Biochemist: The target is a PIN domain nuclease from a toxin-antitoxin system of the Bacteroidota/Chlorobiota group: MPFLLDTHTFIWFINGDPNLPKGVIKEIQSLKNQCFISIASIWEIAIKSKLGKLSFSGGFDKLEEFLTENQIEILPITFNHIQTLNELDFQHRDPFDRILIAQGISEKITILTMDQNFKLYNVTVLW

The starting binder is a nanobody: DVQLVESGGGLVQPGGSLRLSCAASESYFGRFFMAWYRQGPGEQRELVAVIAFFGGTKYADSVKGRFTISRDNAKNMVYLLMSNLRPEDTAVYYCNRLYEEPWGQGTQVTVSS

Co-folded model of the target and the binder:
């Protein structure tokens, strides 16, 4: 089953953070599941890391190695994703969340997120 | 069909040290949290230590400051260095992915004078 990790879920996973529920950890760990991180989440991590607002084990430079070794694929942003984004209601305004929601809708991918605002949209969420 | 092999247990005196090892197949190790569990005589299994791929760790309060979990990703190995051992640390120790059930024999640690 394909899953799209939101930015915080991904950070919690790589850091071993207790905020991850047991069920979410099991899904990410299952080799039957294809796990994605959006290029938008990578961009968000880069910004917040540079600003000192986000810390994680290994630092930004280790991120590509982590993704490769753990078979977590980067999901690029396509024009179709932007078309879906352009049709979204402004239920909330975080641009990184909005593009993730659009990708989840367009690709029909379940998003692993704690954020209840994602439930305001026509996207499948698991937590 | 995933293989985990625990080793390094034994008999040790109170205050002593042991280093446990866990070998995992490449397909099992990967992107996972790895954990040590223990089960004492007549006890429920308890989580002892967790390590994330990049080395973030968490410990049970009962072992914090005495036990150190580590991993060697190149060799698919997990270790538990146990220091200042106490009789209550006597248990069968199991290695696994976090929240997966132990299987196999585990490795017995006995702390006794």

Numbering runs sequentially along each chain, without an antibody scheme. How does the nanobody sit?

Structural biologist: In CDR1, R31 hydrogen-bonds to the target backbone at I28, S30, N33 and N70, while F33 nestles against target F13, G16, L20 and I25. CDR2's F53 and F54 meet target F66, and CDR3 lies along the helix carrying target K22, I25 and Q29. Every structure and binding outcome here is computed, not measured.

Biochemist: The first round is G56N in CDR2, where the binder's glycine just grazes target N15. Is predicted binding tighter, looser or the same?

Structural biologist: About the same. The asparagine hydrogen-bonds to target S57 and the backbone of N15, while binder F33 loses touch with target L20. The new bonds may merely replace bonds to water. The starting design remains the baseline.

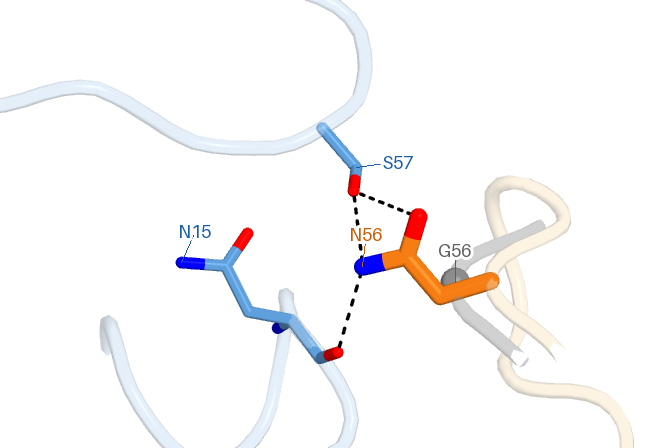
G56N with target N15 and S57, showing the old side chain in gray, the new in orange and target residues in blue. Only one of the repeated predictions is pictured each time, with dashes for its possible hydrogen bonds; a bond that most other predictions lack is treated as absent in the text.

Biochemist: Next is G30R/R97N/Y99L. Binder G30 brushes target N70, R97 brushes target Q29 and L31, and Y99 rests on target K22 and I25. Up, down or flat?

Structural biologist: Predicted binding is sharply down, with no reliable placement for the nanobody. Shortening two CDR3 side chains could remove support, but the three mutations cannot be separated here.

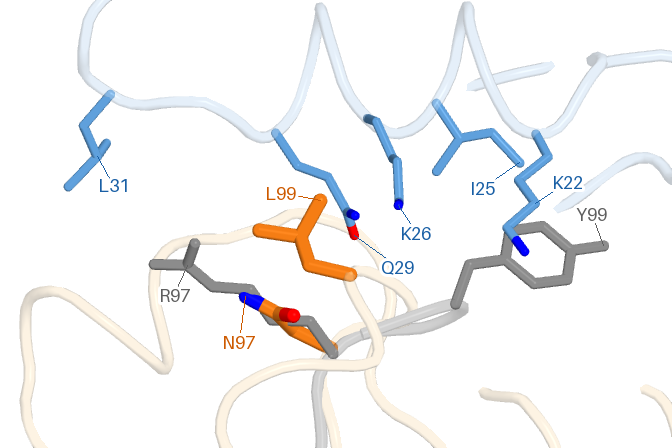
Y99L and R97N, overlaid on the baseline pose, with target K22, I25, Q29 and L31.

Biochemist: What is the effect of G30R/F32I/G56N? The two glycines skim target N70 and N15, and binder F32 leans on target Q29.

Structural biologist: Strongly favourable in the prediction, so this becomes the baseline. The pose shifts. Binder R30 now bonds to the target backbone at I28, S30, N33, N70 and Q71, largely taking over from binder R31, which forms a salt bridge with target E69. Binder I32 packs against target F13, F66 and N70, and N56 bonds to the backbone of target N15. CDR1 seems to fit better this way, though the credit is shared.

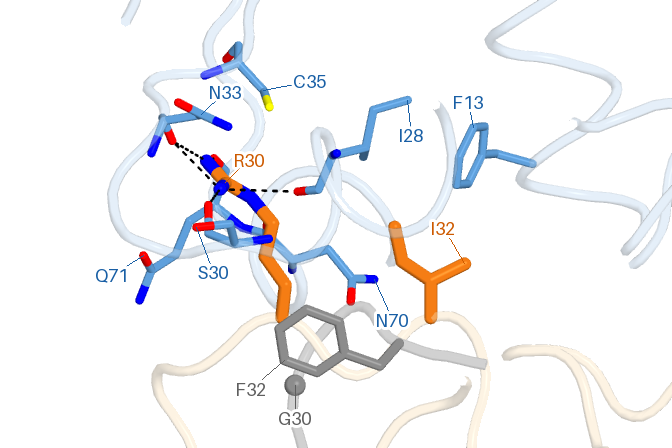
G30R and F32I with target F13, I28, S30, N33, N70 and Q71.

Biochemist: Take Y28H/R30Y/A52G. Binder Y28 has no lasting contact, R30 holds those backbone bonds, and A52 grazes target G16. Would it bind less well than the baseline?

Structural biologist: Yes, far less well by prediction, and no dependable pose emerges. Tyrosine cannot reproduce arginine's fan of hydrogen-bond donors, which is a plausible cause, although the other mutations may contribute.

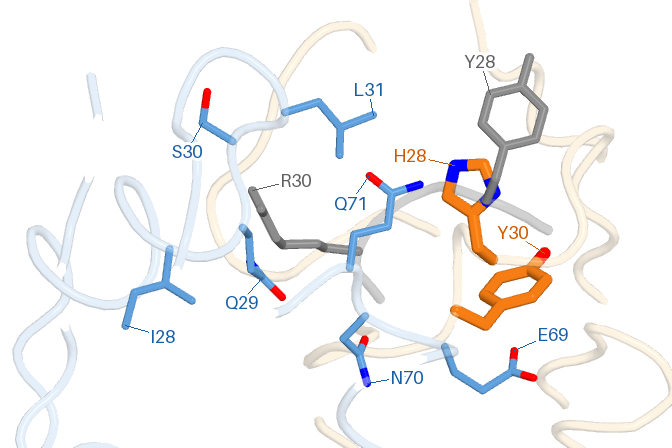
R30Y and Y28H, overlaid on the baseline pose, with target I28, S30, N70 and Q71.

Biochemist: Now Y99S alone. The binder's tyrosine lies across target K22, I25 and K26. Your verdict?

Structural biologist: Much looser, as modelled, with the docking left uncertain. Lysine's long hydrocarbon stem makes a good packing surface beside an isoleucine, and serine is probably too small and polar to cover that stretch of helix.

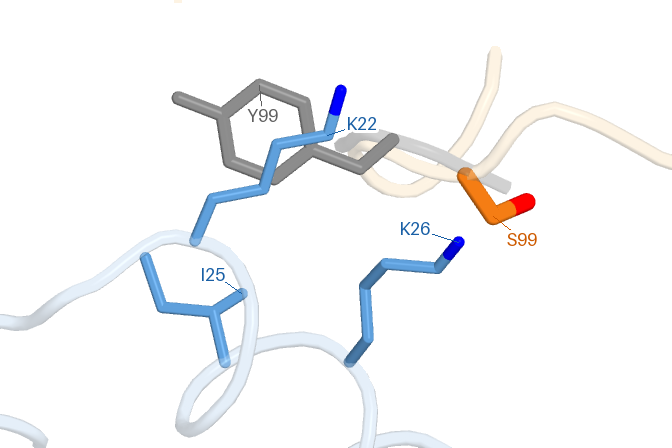
Y99S, overlaid on the baseline pose, with target K22, I25 and K26.

Biochemist: In F33V/L98F/Y99F, binder F33 starts against target F13, G16, L20 and I25, L98 against target I25, and Y99 against target K22, I25 and K26. Which way does binding go?

Structural biologist: Far down in the prediction, without a trustworthy pose. All three old side chains meet target I25, so reshaping them together may spoil the fit around it, even though the replacements are hydrophobic.

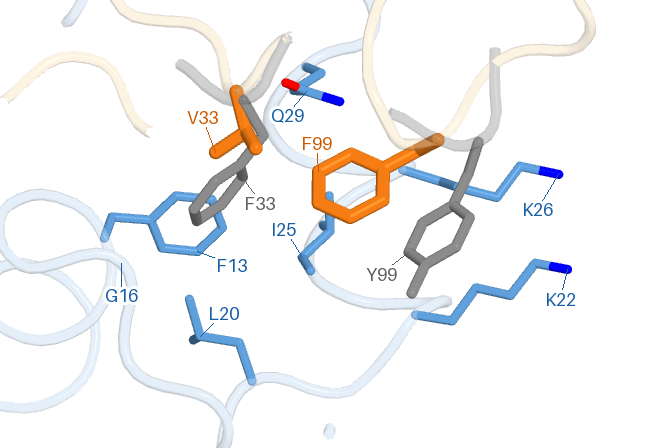
F33V and Y99F, overlaid on the baseline pose, with target F13, L20, K22 and I25.

Biochemist: How would you characterise L98P? The binder's leucine touches target I25, and its backbone bonds to target Q29.

Structural biologist: Very unfavourable: predicted binding suffers and the placement becomes unclear. Proline has no backbone NH and restricts a loop's shape, and either could disturb how CDR3 meets target Q29.

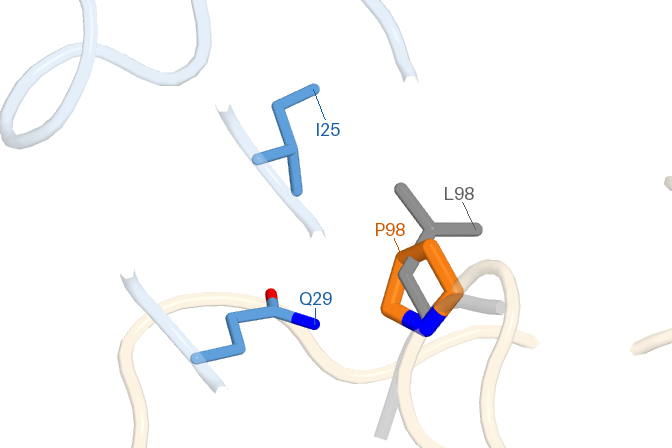
L98P with target I25 and Q29.

Biochemist: R30G restores the glycine in place of the arginine bonded to the target backbone. Would that bind less well?

Structural biologist: Yes, it is predicted to be much weaker. The glycine only skims target E69 and N70, and binder I32 and F33 lose target F66 and L20, respectively. Small gains in CDR2 do not compensate. This isolates R30, which appears to anchor the baseline pose.

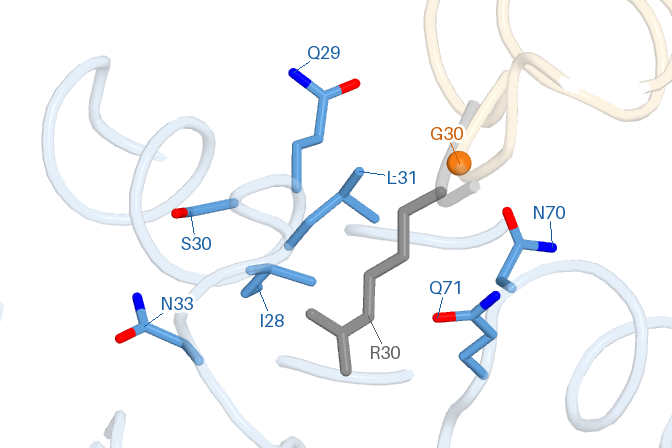
R30G with target I28, S30, N33, N70 and Q71.

Biochemist: Consider F29Q/F54Y/E100H. Binder F29 grazes target L31, E69 and Q71, F54 sits among target I14, S57, K62 and F66, and E100 has no stable partner. Tighter, looser or the same?

Structural biologist: Much the same in the prediction, so the baseline stands. Binder Y54 keeps the ring's packing and adds hydrogen bonds to target E65 and the backbone of K62. The glutamine rests on target L31 and Q71, and the histidine on target K26 and Q29. These extra contacts do not explain the unchanged result.

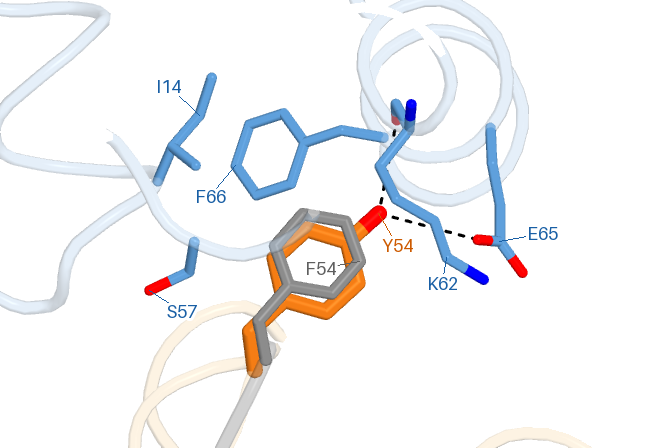
F54Y with target I14, S57, K62, E65 and F66.

Biochemist: Then I32V/R97H/Y99I. Binder I32 contacts target F13, F66 and N70, R97 contacts target Q29, and Y99 covers target K22, I25 and K26. Up, down or flat?

Structural biologist: Predicted binding is roughly flat, and the baseline stays. The valine keeps the same partners, the backbones of binder V32 and H97 bond to target Q29, and the isoleucine packs on target K26 and Q29. CDR1 gains further backbone bonds, but binder R31 loses its salt bridge and L98 its bond to target Q29. Gains and losses may cancel.

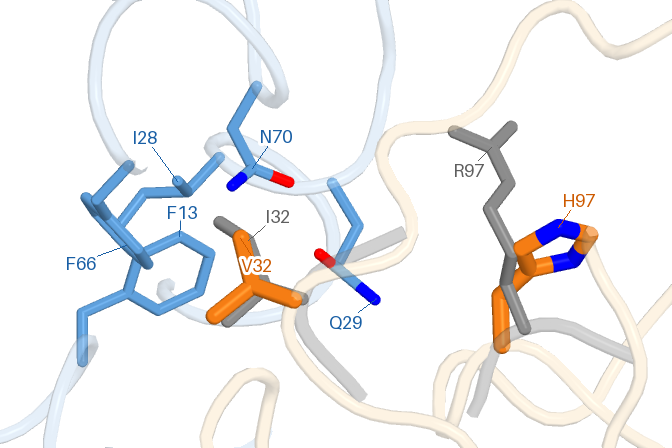
I32V and R97H with target F13, Q29, F66 and N70.

Biochemist: What does F33P do? That binder ring sits against target F13, G16, L20 and I25, with its backbone bonded to target Q29.

Structural biologist: Modelled binding suffers badly, and no convincing pose remains. Proline removes both the aromatic ring and the backbone NH, so packing and hydrogen bonding could fail together.

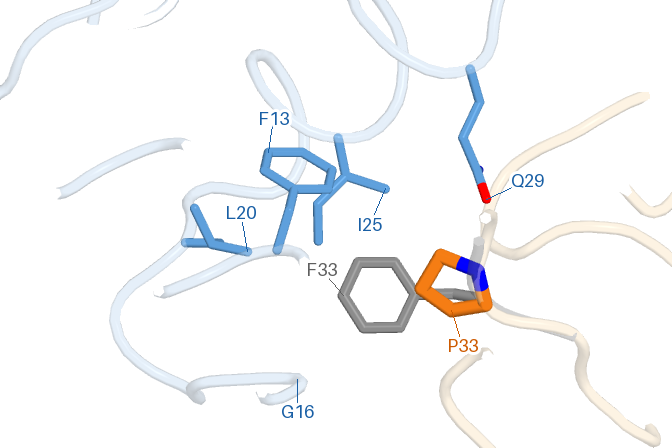
F33P, overlaid on the baseline pose, with target F13, G16, L20, I25 and Q29.

Biochemist: R30N puts asparagine where the binder's arginine reaches the target backbone from I28 to Q71. Would it bind less well?

Structural biologist: Yes, far less well, by prediction. The asparagine only brushes target Q29, and binder I32 loses target F66. Polarity alone seems insufficient: the site probably needs arginine's reach and its several donors for backbone carbonyls.

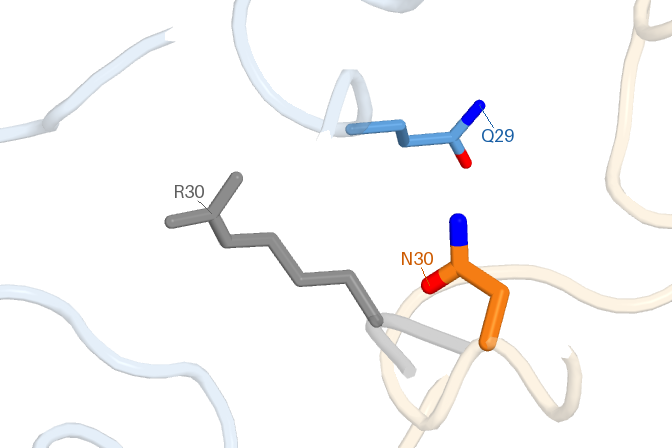
R30N with target Q29, the old binder overlaid on the new pose.

Biochemist: Next, F29Y/F53L/F54Y. Binder F29 skims target L31, E69 and Q71, F53 lies on target F66, E69 and N70, and F54 on target I14, S57, K62 and F66. Your verdict?

Structural biologist: Much looser in the prediction, with no secure placement. F54Y was tolerated in another combination, so suspicion falls on losing binder F53's ring or on F29Y, but neither is isolated.

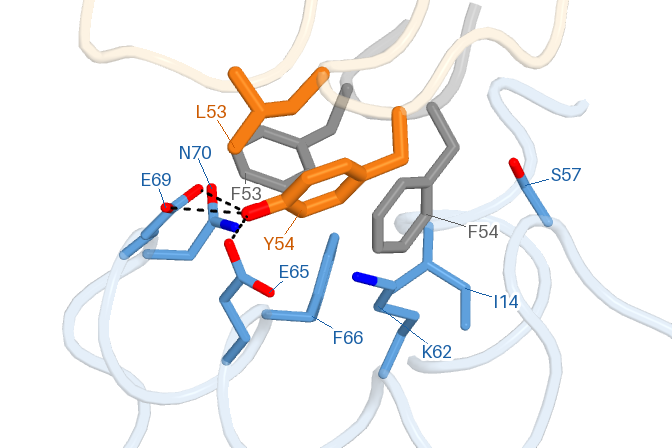
F54Y and F53L with target I14, K62, F66, E69 and N70.

Biochemist: F33Y adds a hydroxyl to the binder ring lying against target F13, G16, L20 and I25. Up, down or flat?

Structural biologist: Steeply down, as computed. The tyrosine bonds to the target backbone at W12, F13 and G16 and keeps most of the packing, apart from target L20. The contacts alone hardly explain such a drop. Perhaps burying a hydroxyl in this snug hydrophobic site costs more than its bonds return.

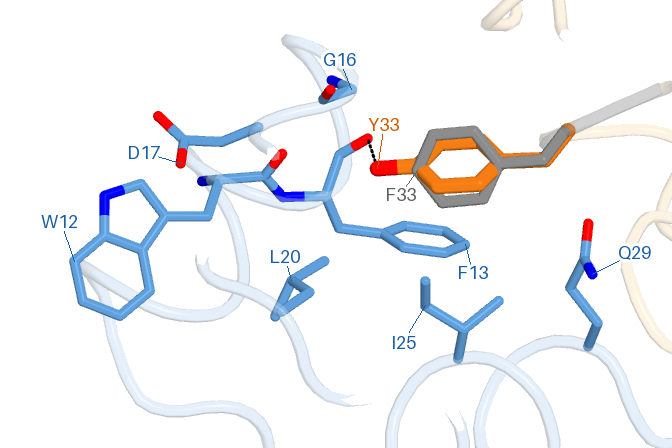
F33Y with target W12, F13, G16, L20 and I25.

Biochemist: And the effect of F33A, which trims that same ring, facing target F13 and I25, to a methyl group?

Structural biologist: Strongly unfavourable in the prediction, with the pose unresolved. Alanine retains the backbone NH that proline lacks, which suggests that filling the site matters in itself.

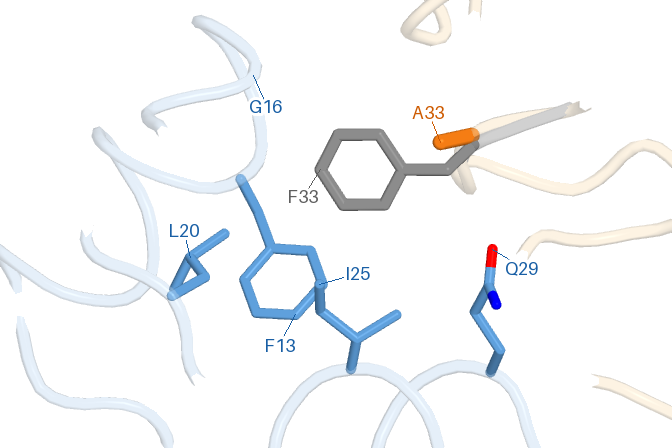
F33A, overlaid on the baseline pose, with target F13, G16, L20 and I25.

Biochemist: Take R31I/F54K/Y99F. Binder R31 pairs with target E69, F54 packs among target I14, S57, K62 and F66, and Y99 spans target K22, I25 and K26. Would this bind less well?

Structural biologist: Yes, predicted binding is far weaker, and there is no credible pose. Isoleucine cannot form the salt bridge, and lysine would bring positive charge to a largely hydrophobic patch beside target K62. Any of the three mutations could contribute.

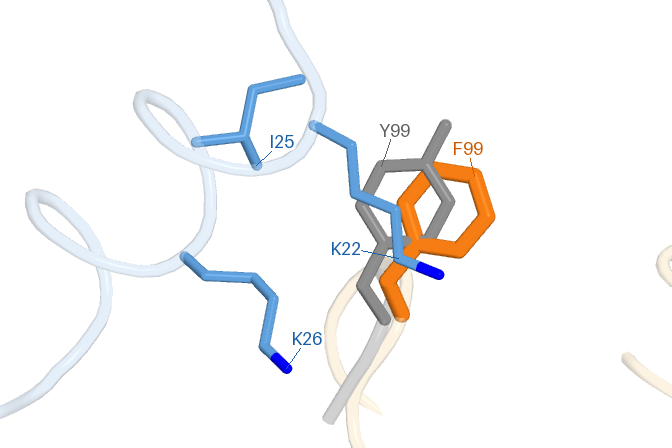
Y99F, overlaid on the baseline pose, with target K22, I25 and K26.

Biochemist: Now E100M in CDR3, where the binder's glutamate makes no consistent contact. Tighter, looser or the same?

Structural biologist: Tighter in the prediction, making this the new baseline. Methionine packs against target K26, Q29 and S30. Binder R31 and I32 gain hydrogen bonds to target E69 and N70, respectively, and binder F54 reaches target G58. A flexible, nonpolar side chain probably settles on the helix more readily than a strongly hydrated glutamate.

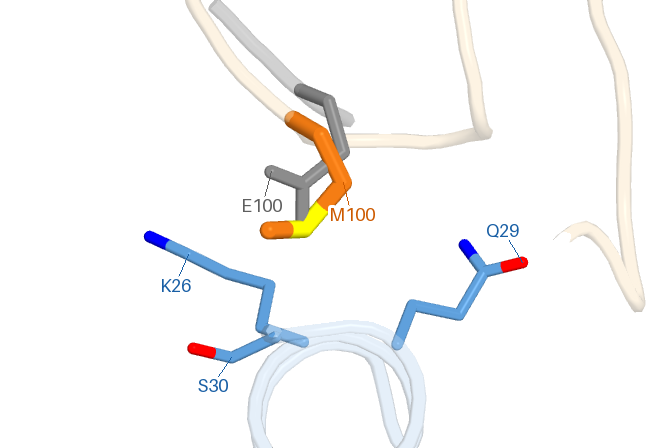
E100M with target K26, Q29 and S30.

Biochemist: F54T replaces the binder ring touching target I14, S57, G58, K62 and F66. Which way does binding go?

Structural biologist: Far down, by prediction, and the nanobody has no reliable placement. Threonine is probably too short and polar to span a patch that phenylalanine and tyrosine can both cover.

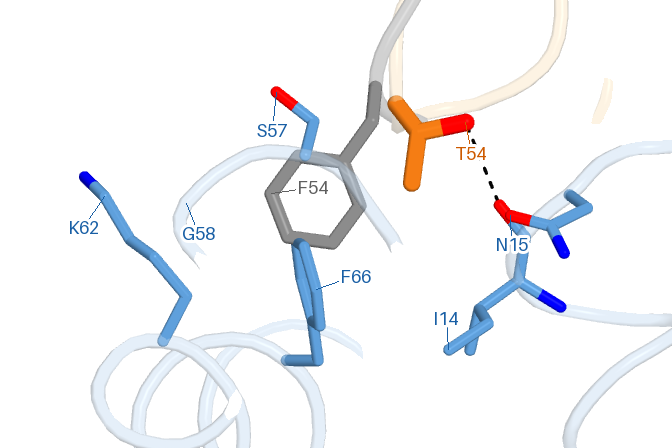
F54T with target I14, S57, G58, K62 and F66.

Biochemist: Which design comes out best overall?

Structural biologist: The one carrying G30R/F32I/G56N/E100M, with a confidently modelled interface and predicted binding far better than the start: DVQLVESGGGLVQPGGSLRLSCAASESYFRRIFMAWYRQGPGEQRELVAVIAFFGNTKYADSVKGRFTISRDNAKNMVYLLMSNLRPEDTAVYYCNRLYMEPWGQGTQVTVSS

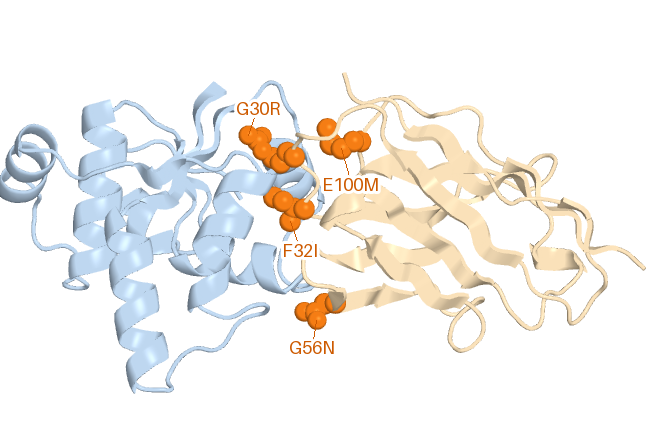
The final complex, with the target pale blue, the binder pale orange and side chains that differ from the start as orange spheres.

Biochemist: So what does this target want from a binder?

Structural biologist: The predictions favour arginine at binder position 30, bonding to the target backbone around I28, N33 and N70, and phenylalanine at 33, against target F13, L20 and I25. They favour an aromatic ring at binder 54 over target I14 and F66, a bulky side chain at 99 along the K22 to K26 helix, and methionine over glutamate at 100. Binder L98 helps hold target Q29 through its backbone. A branched hydrophobic residue at 32, R31, F53 and N56 all make modelled contacts, though their separate value is less certain.

They argue against shortening binder R30, shrinking or hydroxylating F33, small polar residues at 54 or 99, and proline at 33 or 98. Extra hydrogen bonds alone do not reliably improve predicted binding here.